# Nanobody variants against a biotin carboxyl carrier protein

The target is the biotin carboxyl carrier protein subunit of acetyl-CoA carboxylase from Acidobacteriota, possibly a single domain of it.

Target sequence: MAVVRAEMAGKVLEVCVAEGDAVGEDQDLVIIESMKMQIPVGSPEEGTVKKVFVAPDQFLNEGDPIVELA

Starting nanobody (both chains numbered sequentially): QVQLVESGGGLVQAGGSLRLSCAASGRTSGILAMGWFRQAPGKERESVAAIRSSSHSAHYADSVKGRFTISRDNSKNTVYLQMNSLKPEDTAVYYCAAVVRVSEDSDPLEMYWGQGTQVTVSS

Folding the sequences together gives this model.
Amino acid sequence: MAVVRAEMAGKVLEVCVAEGDAVGEDQDLVIIESMKMQIPVGSPEEGTVKKVFVAPDQFLNEGDPIVELA
Amino acid sequence: QVQLVESGGGLVQAGGSLRLSCAASGRTSGILAMGWFRQAPGKERESVAAIRSSSHSAHYADSVKGRFTISRDNSKNTVYLQMNSLKPEDTAVYYCAAVVRVSEDSDPLEMYWGQGTQVTVSS
């Protein structure tokens, strides 16, 4: 079980996964906009998405949860 | 306090390829992501591709997916943009950019820009 957290402040542009999805290492979980750059947040490991904490247009601070993996 | 230097622009025929490079120097340890933007005459500057320092994940604008590839060298201070199957519509000034955490105490992020390199694609 792992919680993927934001490394930097930014706005969520796209949520790329849903609860129940299988993901691999580096697979996009969300795309954030930080300083107008569109930056992918990839999964640190393979797993199954247990929970998604974020929605499009949501502002994130560093450390905010994005996704929980099982 | 980060300097970005682009190279590799030029004139190329449609269907051709170019490889852009961007070398970062200065206080590079705070770089969280690097990427490329472009600006055609009379248009707003738009994002093209970005890559995080902490992963291999890359994101591309729809207009360049499948044709452009962003990568970085082993030091993570140089990023590249391989541009294949170039079209006249890709003609623009291409800018390297970096998103940087100025201080480890969660100070605001800053963005640094290169001076730009011209890419011209002739038909």

All structures and binding outcomes here are computed predictions, and none comes from an assay.

## Variant 1

The starting nanobody, our first template, receives Gly35→Trp in CDR1 plus Val99→Ile and Met111→Glu in CDR3. Gly35 grazes target Met37, while Val99 and Met111 both rest against target Met35 and Met37.

The predicted change in binding is a large decrease, so the template stays. No reliable pose emerges. A bulky tryptophan or a charge beside the target's methionines could be responsible, but the effects cannot be separated.

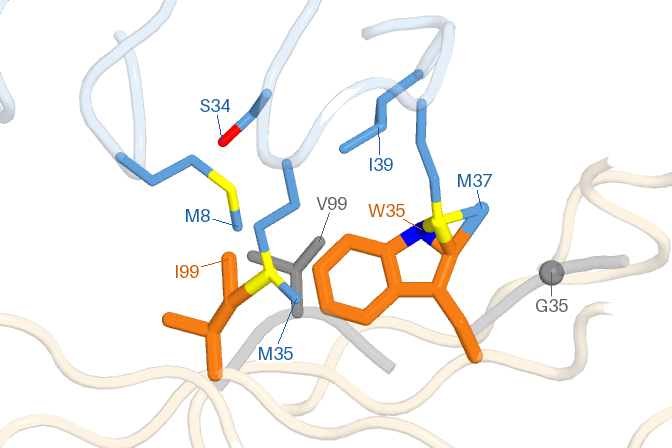
Val99→Ile and Gly35→Trp near target Met35 and Met37, with old side chains gray, new ones orange and target residues blue. Here and below, any dashes link polar atoms that lie close in one sampled model; the discussion ignores those that don't recur across predictions.

## Variant 2

The mutations are Leu32→Ile, Gly35→Met and Arg52→Gly. Leu32 in CDR1 touches target Met8, and Gly35 lies near target Met37. Arg52 in CDR2 lies against target Glu7, Ile39 and Val41, with a salt bridge to Glu7 and a hydrogen bond to the Pro40 backbone.

Introducing them is predicted to lower binding sharply, and they are dropped. The complex cannot be modelled with confidence. Both variants so far enlarge binder Gly35, which suggests limited room there, although losing the side chain at 52 may also matter.

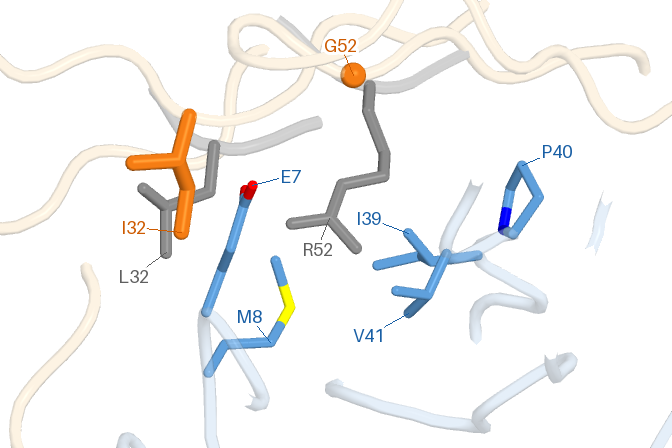
Arg52→Gly and Leu32→Ile beside target Glu7, Met8 and Ile39.

## Variant 3

Arg52→Met alone replaces the arginine that pairs with target Glu7 and reaches Ile39, Pro40 and Val41.

Computed affinity holds as a result, and the template is unchanged. Met52 still contacts target Glu7 and Ile39, without the polar bonds. A nonpolar side chain apparently serves about as well here.

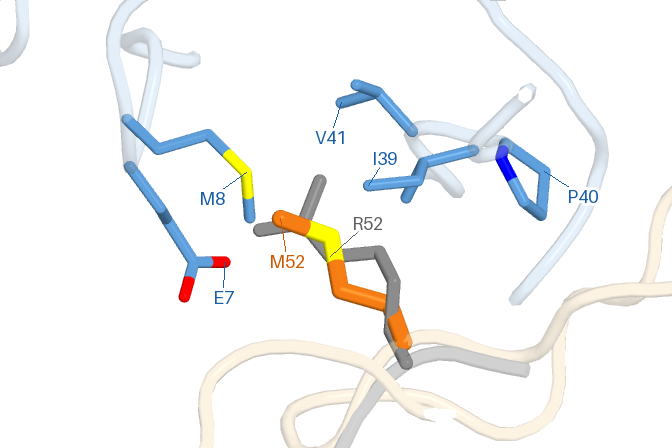
Arg52→Met beside target Glu7, Ile39, Pro40 and Val41.

## Variant 4

CDR3 receives Val99→Ile, Arg101→Lys and Asp107→Pro. Val99 touches target Met35 and Met37. Arg101 hydrogen-bonds to the backbone of target Glu7 and forms a salt bridge with target Glu62, while Asp107 has no lasting contact.

This variant is expected to bind more strongly and becomes the template. Ile99 keeps valine's contacts and adds target Met8 and Ser34. Lys101 retains only the salt bridge, and binder Leu109 loses target Met35. Isoleucine's extra carbon plausibly fills the methionine-rich patch better, though its contribution is not isolated. Its presence here suggests that the other mutations drove the loss in variant 1.

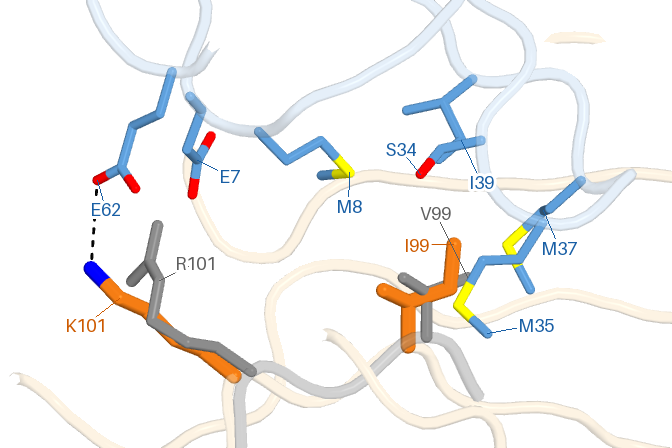
Val99→Ile and Arg101→Lys with target Met8, Ser34, Met35, Met37 and Glu62.

## Variant 5

His59→Phe changes a CDR2 residue that sits against target Ile31, Gln38 and Pro40 and hydrogen-bonds to Gln38.

With this mutation, modelled binding holds steady, and the template keeps histidine. Phenylalanine touches target Gln38 and Pro40 but gives up Ile31 and the hydrogen bond. Its more hydrophobic ring may offset those losses.

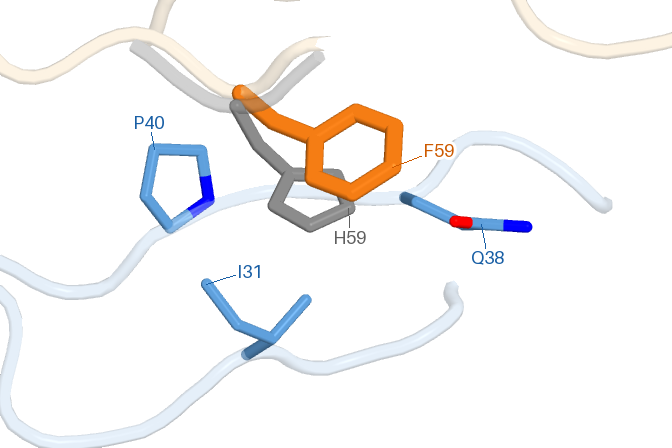
His59→Phe against target Ile31, Gln38 and Pro40.

## Variant 6

This variant combines Ser54→Lys and Ser57→Thr in CDR2 with Ile99→Tyr. Ser54 hydrogen-bonds to target Glu7, Ser57 touches target Asp26 and Pro40, and Ile99 sits among target Met8, Ser34, Met35 and Met37.

The predicted effect on binding is a steep decrease, so the template stands. There is no dependable pose to inspect. Tyrosine may be too large for the space isoleucine fills, but either serine replacement could contribute.

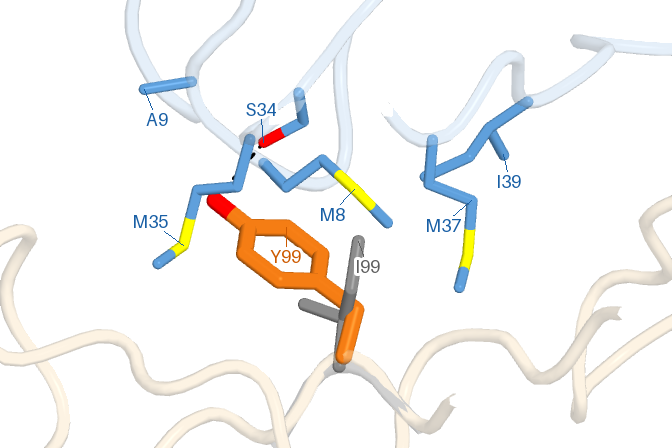
Ile99→Tyr among target Met8, Ser34, Met35 and Met37.

## Variant 7

Pro108→Glu alters a CDR3 residue with no persistent target contact.

Introducing it is predicted to raise binding, and it joins the template. Glu108 makes no stable contact either, so contacts do not explain the gain. A change in the loop's flexibility is one possibility.

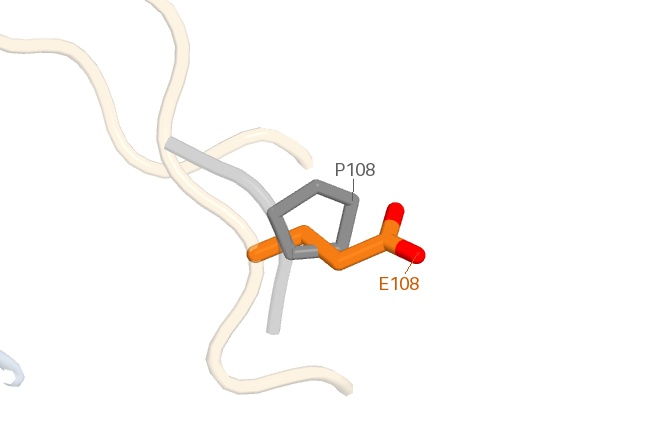
Pro108→Glu, with no target residue near enough to draw.

## Variant 8

CDR2 receives Arg52→Met, His56→Gly and Ser57→Leu. Arg52 pairs with target Glu7 and touches target Ile39 and Val41. His56 brushes target Asp26, and Ser57 meets target Asp26 and Pro40.

As a result, computed affinity increases, and all three mutations enter the template. Met52 contacts target Glu7, Met8 and Ile39, Gly56 has no regular partner, and Leu57 keeps serine's neighbours. Since Arg52→Met was neutral earlier, leucine covering target Pro40 more fully or glycine relaxing the loop may account for the gain.

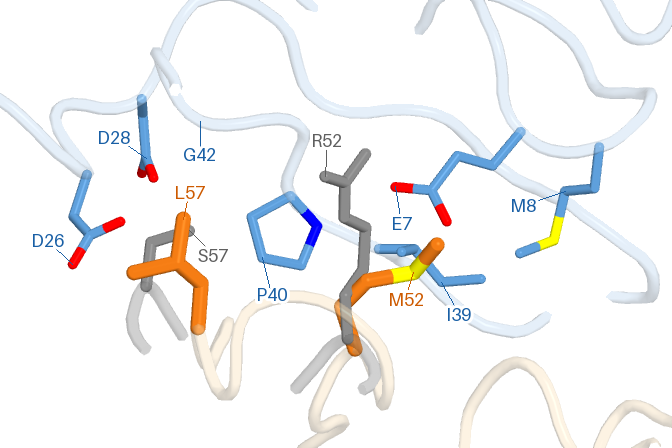
Arg52→Met and Ser57→Leu with target Glu7, Met8, Asp26, Ile39 and Pro40.

## Variant 9

The mutations are Leu57→Tyr, Glu110→Trp and Met111→Trp. Leu57 lies against target Asp26 and Pro40. In CDR3, Met111 rests on target Met35, which Glu110 only skims.

This variant is expected to bind far more weakly than the template and is set aside. No trustworthy pose is found. The large aromatic rings may crowd the interface, though none can be singled out.

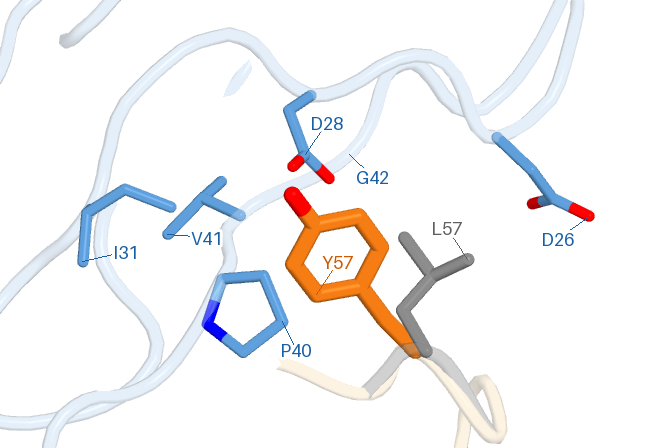
Leu57→Tyr near target Asp26 and Pro40, with the variant laid onto the template's pose.

## Variant 10

Ala33→Ser in CDR1 accompanies Ser54→Pro and His59→Tyr. Ala33 touches target Ile39, Ser54 hydrogen-bonds to target Glu7, and His59 engages target Ile31, Gln38 and Pro40.

With these mutations, predicted binding weakens greatly, and the template stays. The pose shifts: Ser33 hydrogen-bonds to the backbone of target Gln38, and Pro54 only grazes target Asp26 and Asp28. Tyr59 contacts target Leu13, Ile31 and Gln38 and hydrogen-bonds to target Glu14. Binder Leu32, Met52 and Leu57 lose target Met8, Glu7 and Asp26, respectively. The new hydrogen bonds seem not to repay the lost contacts.

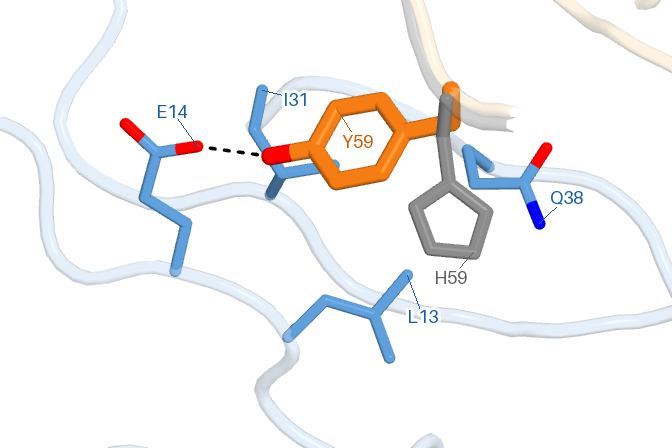
His59→Tyr near target Leu13, Glu14, Ile31 and Gln38, with the old binder laid onto the new pose.

## Variant 11

This variant carries Leu32→Val, Lys101→Arg and Pro107→Leu. Leu32 touches target Met8, and Lys101 pairs with target Glu62, which Pro107 just reaches.

The computed change in binding is a decrease, so none is kept. Val32 still meets target Met8, Arg101 keeps the salt bridge and regains the bond to the target Glu7 backbone, and Leu107 contacts target Glu62. However, binder Ile99 loses target Met8. Looser packing around that methionine may outweigh the added contacts.

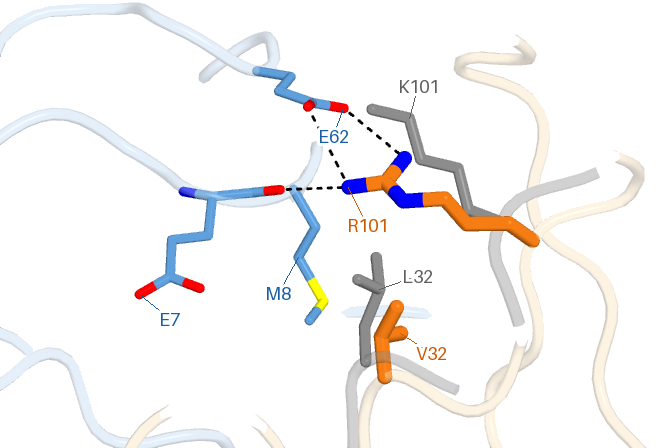
Lys101→Arg and Leu32→Val beside target Glu7, Met8 and Glu62.

## Variant 12

The mutations are Leu57→Ser, Ser106→Thr and Met111→Gln. Leu57 covers target Asp26 and Pro40, Ser106 in CDR3 brushes target Glu62, and Met111 touches target Met35.

Introducing them is predicted to lower binding, and the template is retained. Ser57 keeps only target Pro40, and Thr106 remains marginal. Gln111 still touches target Met35 and adds a hydrogen bond to its backbone. Trading hydrophobic side chains for polar ones probably costs more than that bond returns.

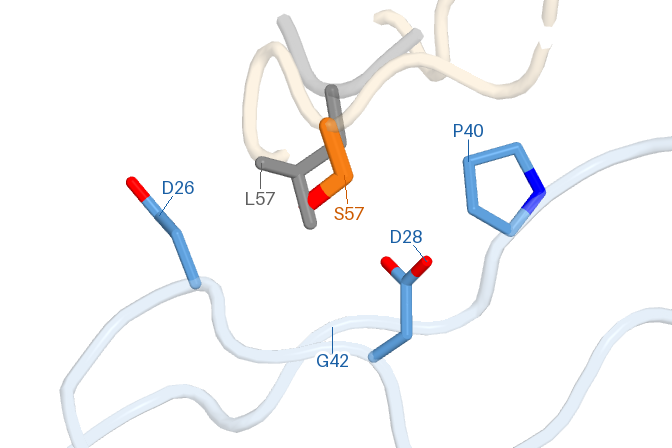
Leu57→Ser near target Asp26 and Pro40.

## Variant 13

Leu109→Ile changes the branching of a CDR3 side chain that rests on target Met8.

Modelled affinity holds as a result, and leucine stays. Ile109 touches target Met35 instead, apparently an even exchange of one methionine for another.

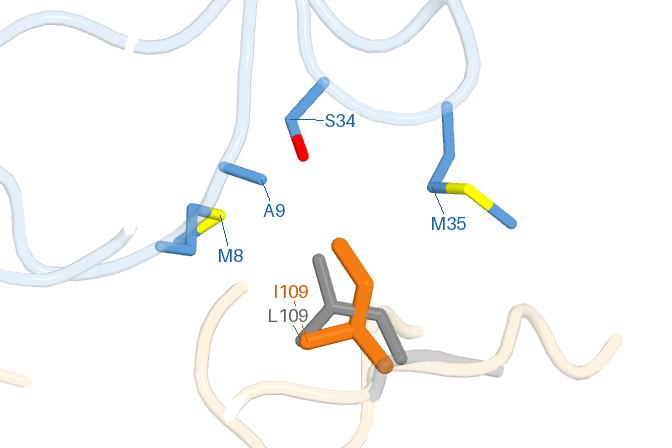
Leu109→Ile near target Met8 and Met35.

## Variant 14

Met52→Ile replaces a side chain spanning target Glu7, Met8 and Ile39.

This variant is expected to bind on par with the template, which keeps methionine. Ile52 contacts only target Ile39. Arginine, methionine and isoleucine all share that contact, suggesting it is the one that matters most here.

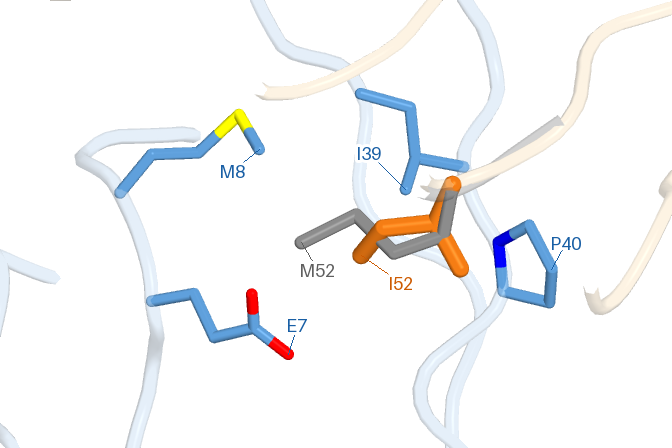
Met52→Ile beside target Glu7, Met8 and Ile39.

## Variant 15

Lys101→Ile changes the residue that forms a salt bridge with target Glu62.

With this mutation, predicted binding weakens, and lysine stays. Ile101 finds no lasting partner, although binder Met111 gains target Met37. Because the mutation comes alone, the missing charge pair is the likely cause.

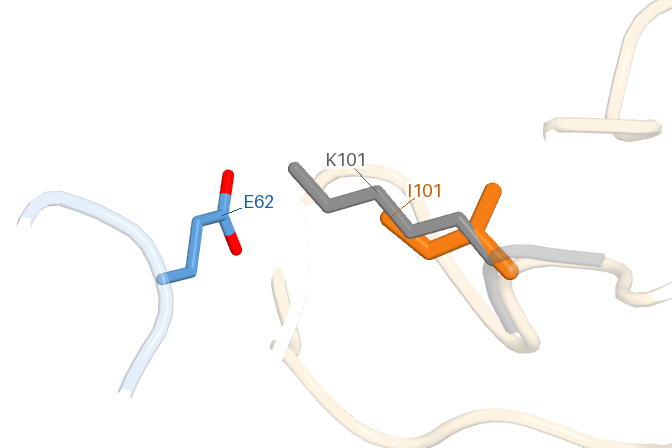
Lys101→Ile near target Glu62.

## Variant 16

This variant combines Leu32→Tyr, Leu57→Phe and Ile99→Gln. Leu32 touches target Met8, Leu57 meets target Asp26 and Pro40, and Ile99 contacts target Met8, Ser34, Met35 and Met37.

The predicted change in binding is a large decrease, and the mutations are discarded. The nanobody docks differently: Tyr32 meets target Ala9 and Phe59, Phe57 moves to target Glu7 and Met8, and Gln99 touches target Met35 and hydrogen-bonds to its backbone. A polar group in the methionine patch, together with larger rings elsewhere, may disfavor the original pose.

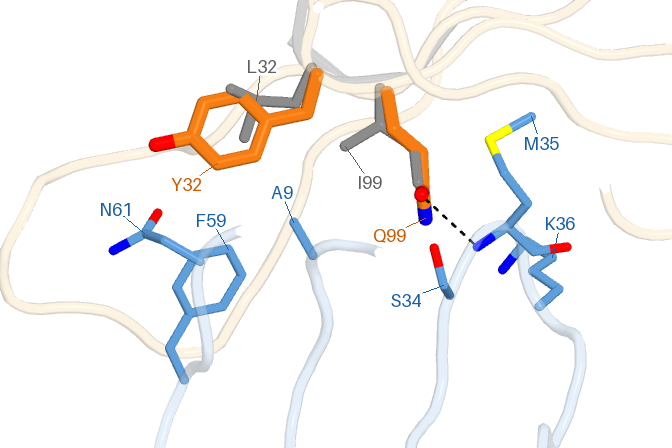
Ile99→Gln and Leu32→Tyr near target Ala9, Met35 and Phe59, with the old binder laid onto the new pose.

## The final design

The best design is variant 8, which carries Arg52→Met, His56→Gly, Ser57→Leu, Val99→Ile, Arg101→Lys, Asp107→Pro and Pro108→Glu. Its predicted binding is far better than that of the starting nanobody, with moderate confidence in the modelled interface.

Final sequence: QVQLVESGGGLVQAGGSLRLSCAASGRTSGILAMGWFRQAPGKERESVAAIMSSSGLAHYADSVKGRFTISRDNSKNTVYLQMNSLKPEDTAVYYCAAIVKVSEDSPELEMYWGQGTQVTVSS

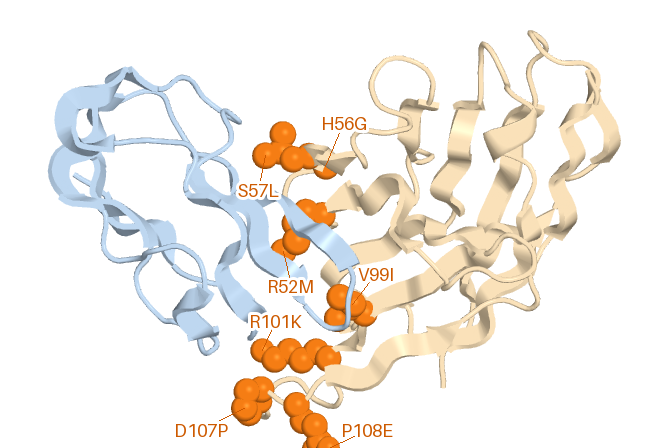
The final complex, with the target pale blue, the binder pale orange and side chains that differ from the start as orange spheres.

## What this target wants from a binder

The predictions favor medium-sized hydrophobic side chains against target Met8, Met35 and Met37. Binder Ile99 reaches across this patch, supported by Leu32, Leu109 and Met111, and by Ala50 and framework Phe37, which are both untested. Isoleucine also serves at 109.

Along the target strand from Gln38 to Pro40, they favor leucine at binder position 57 and accept methionine, isoleucine or arginine at 52 and histidine or phenylalanine at 59. The best-supported polar contact is binder Lys101 with target Glu62, whereas the salt bridge to target Glu7 appears dispensable. Binder Ala33 and Ser54 are prudent to keep, and glutamate is preferred to proline at 108 despite making no steady contact.

The predictions argue against removing the positive charge at binder position 101. More tentatively, because these mutations come in groups, they disfavor enlarging binder Gly35, placing aromatic rings at 32, 57, 99 or 111, and putting polar side chains at 99 or 111.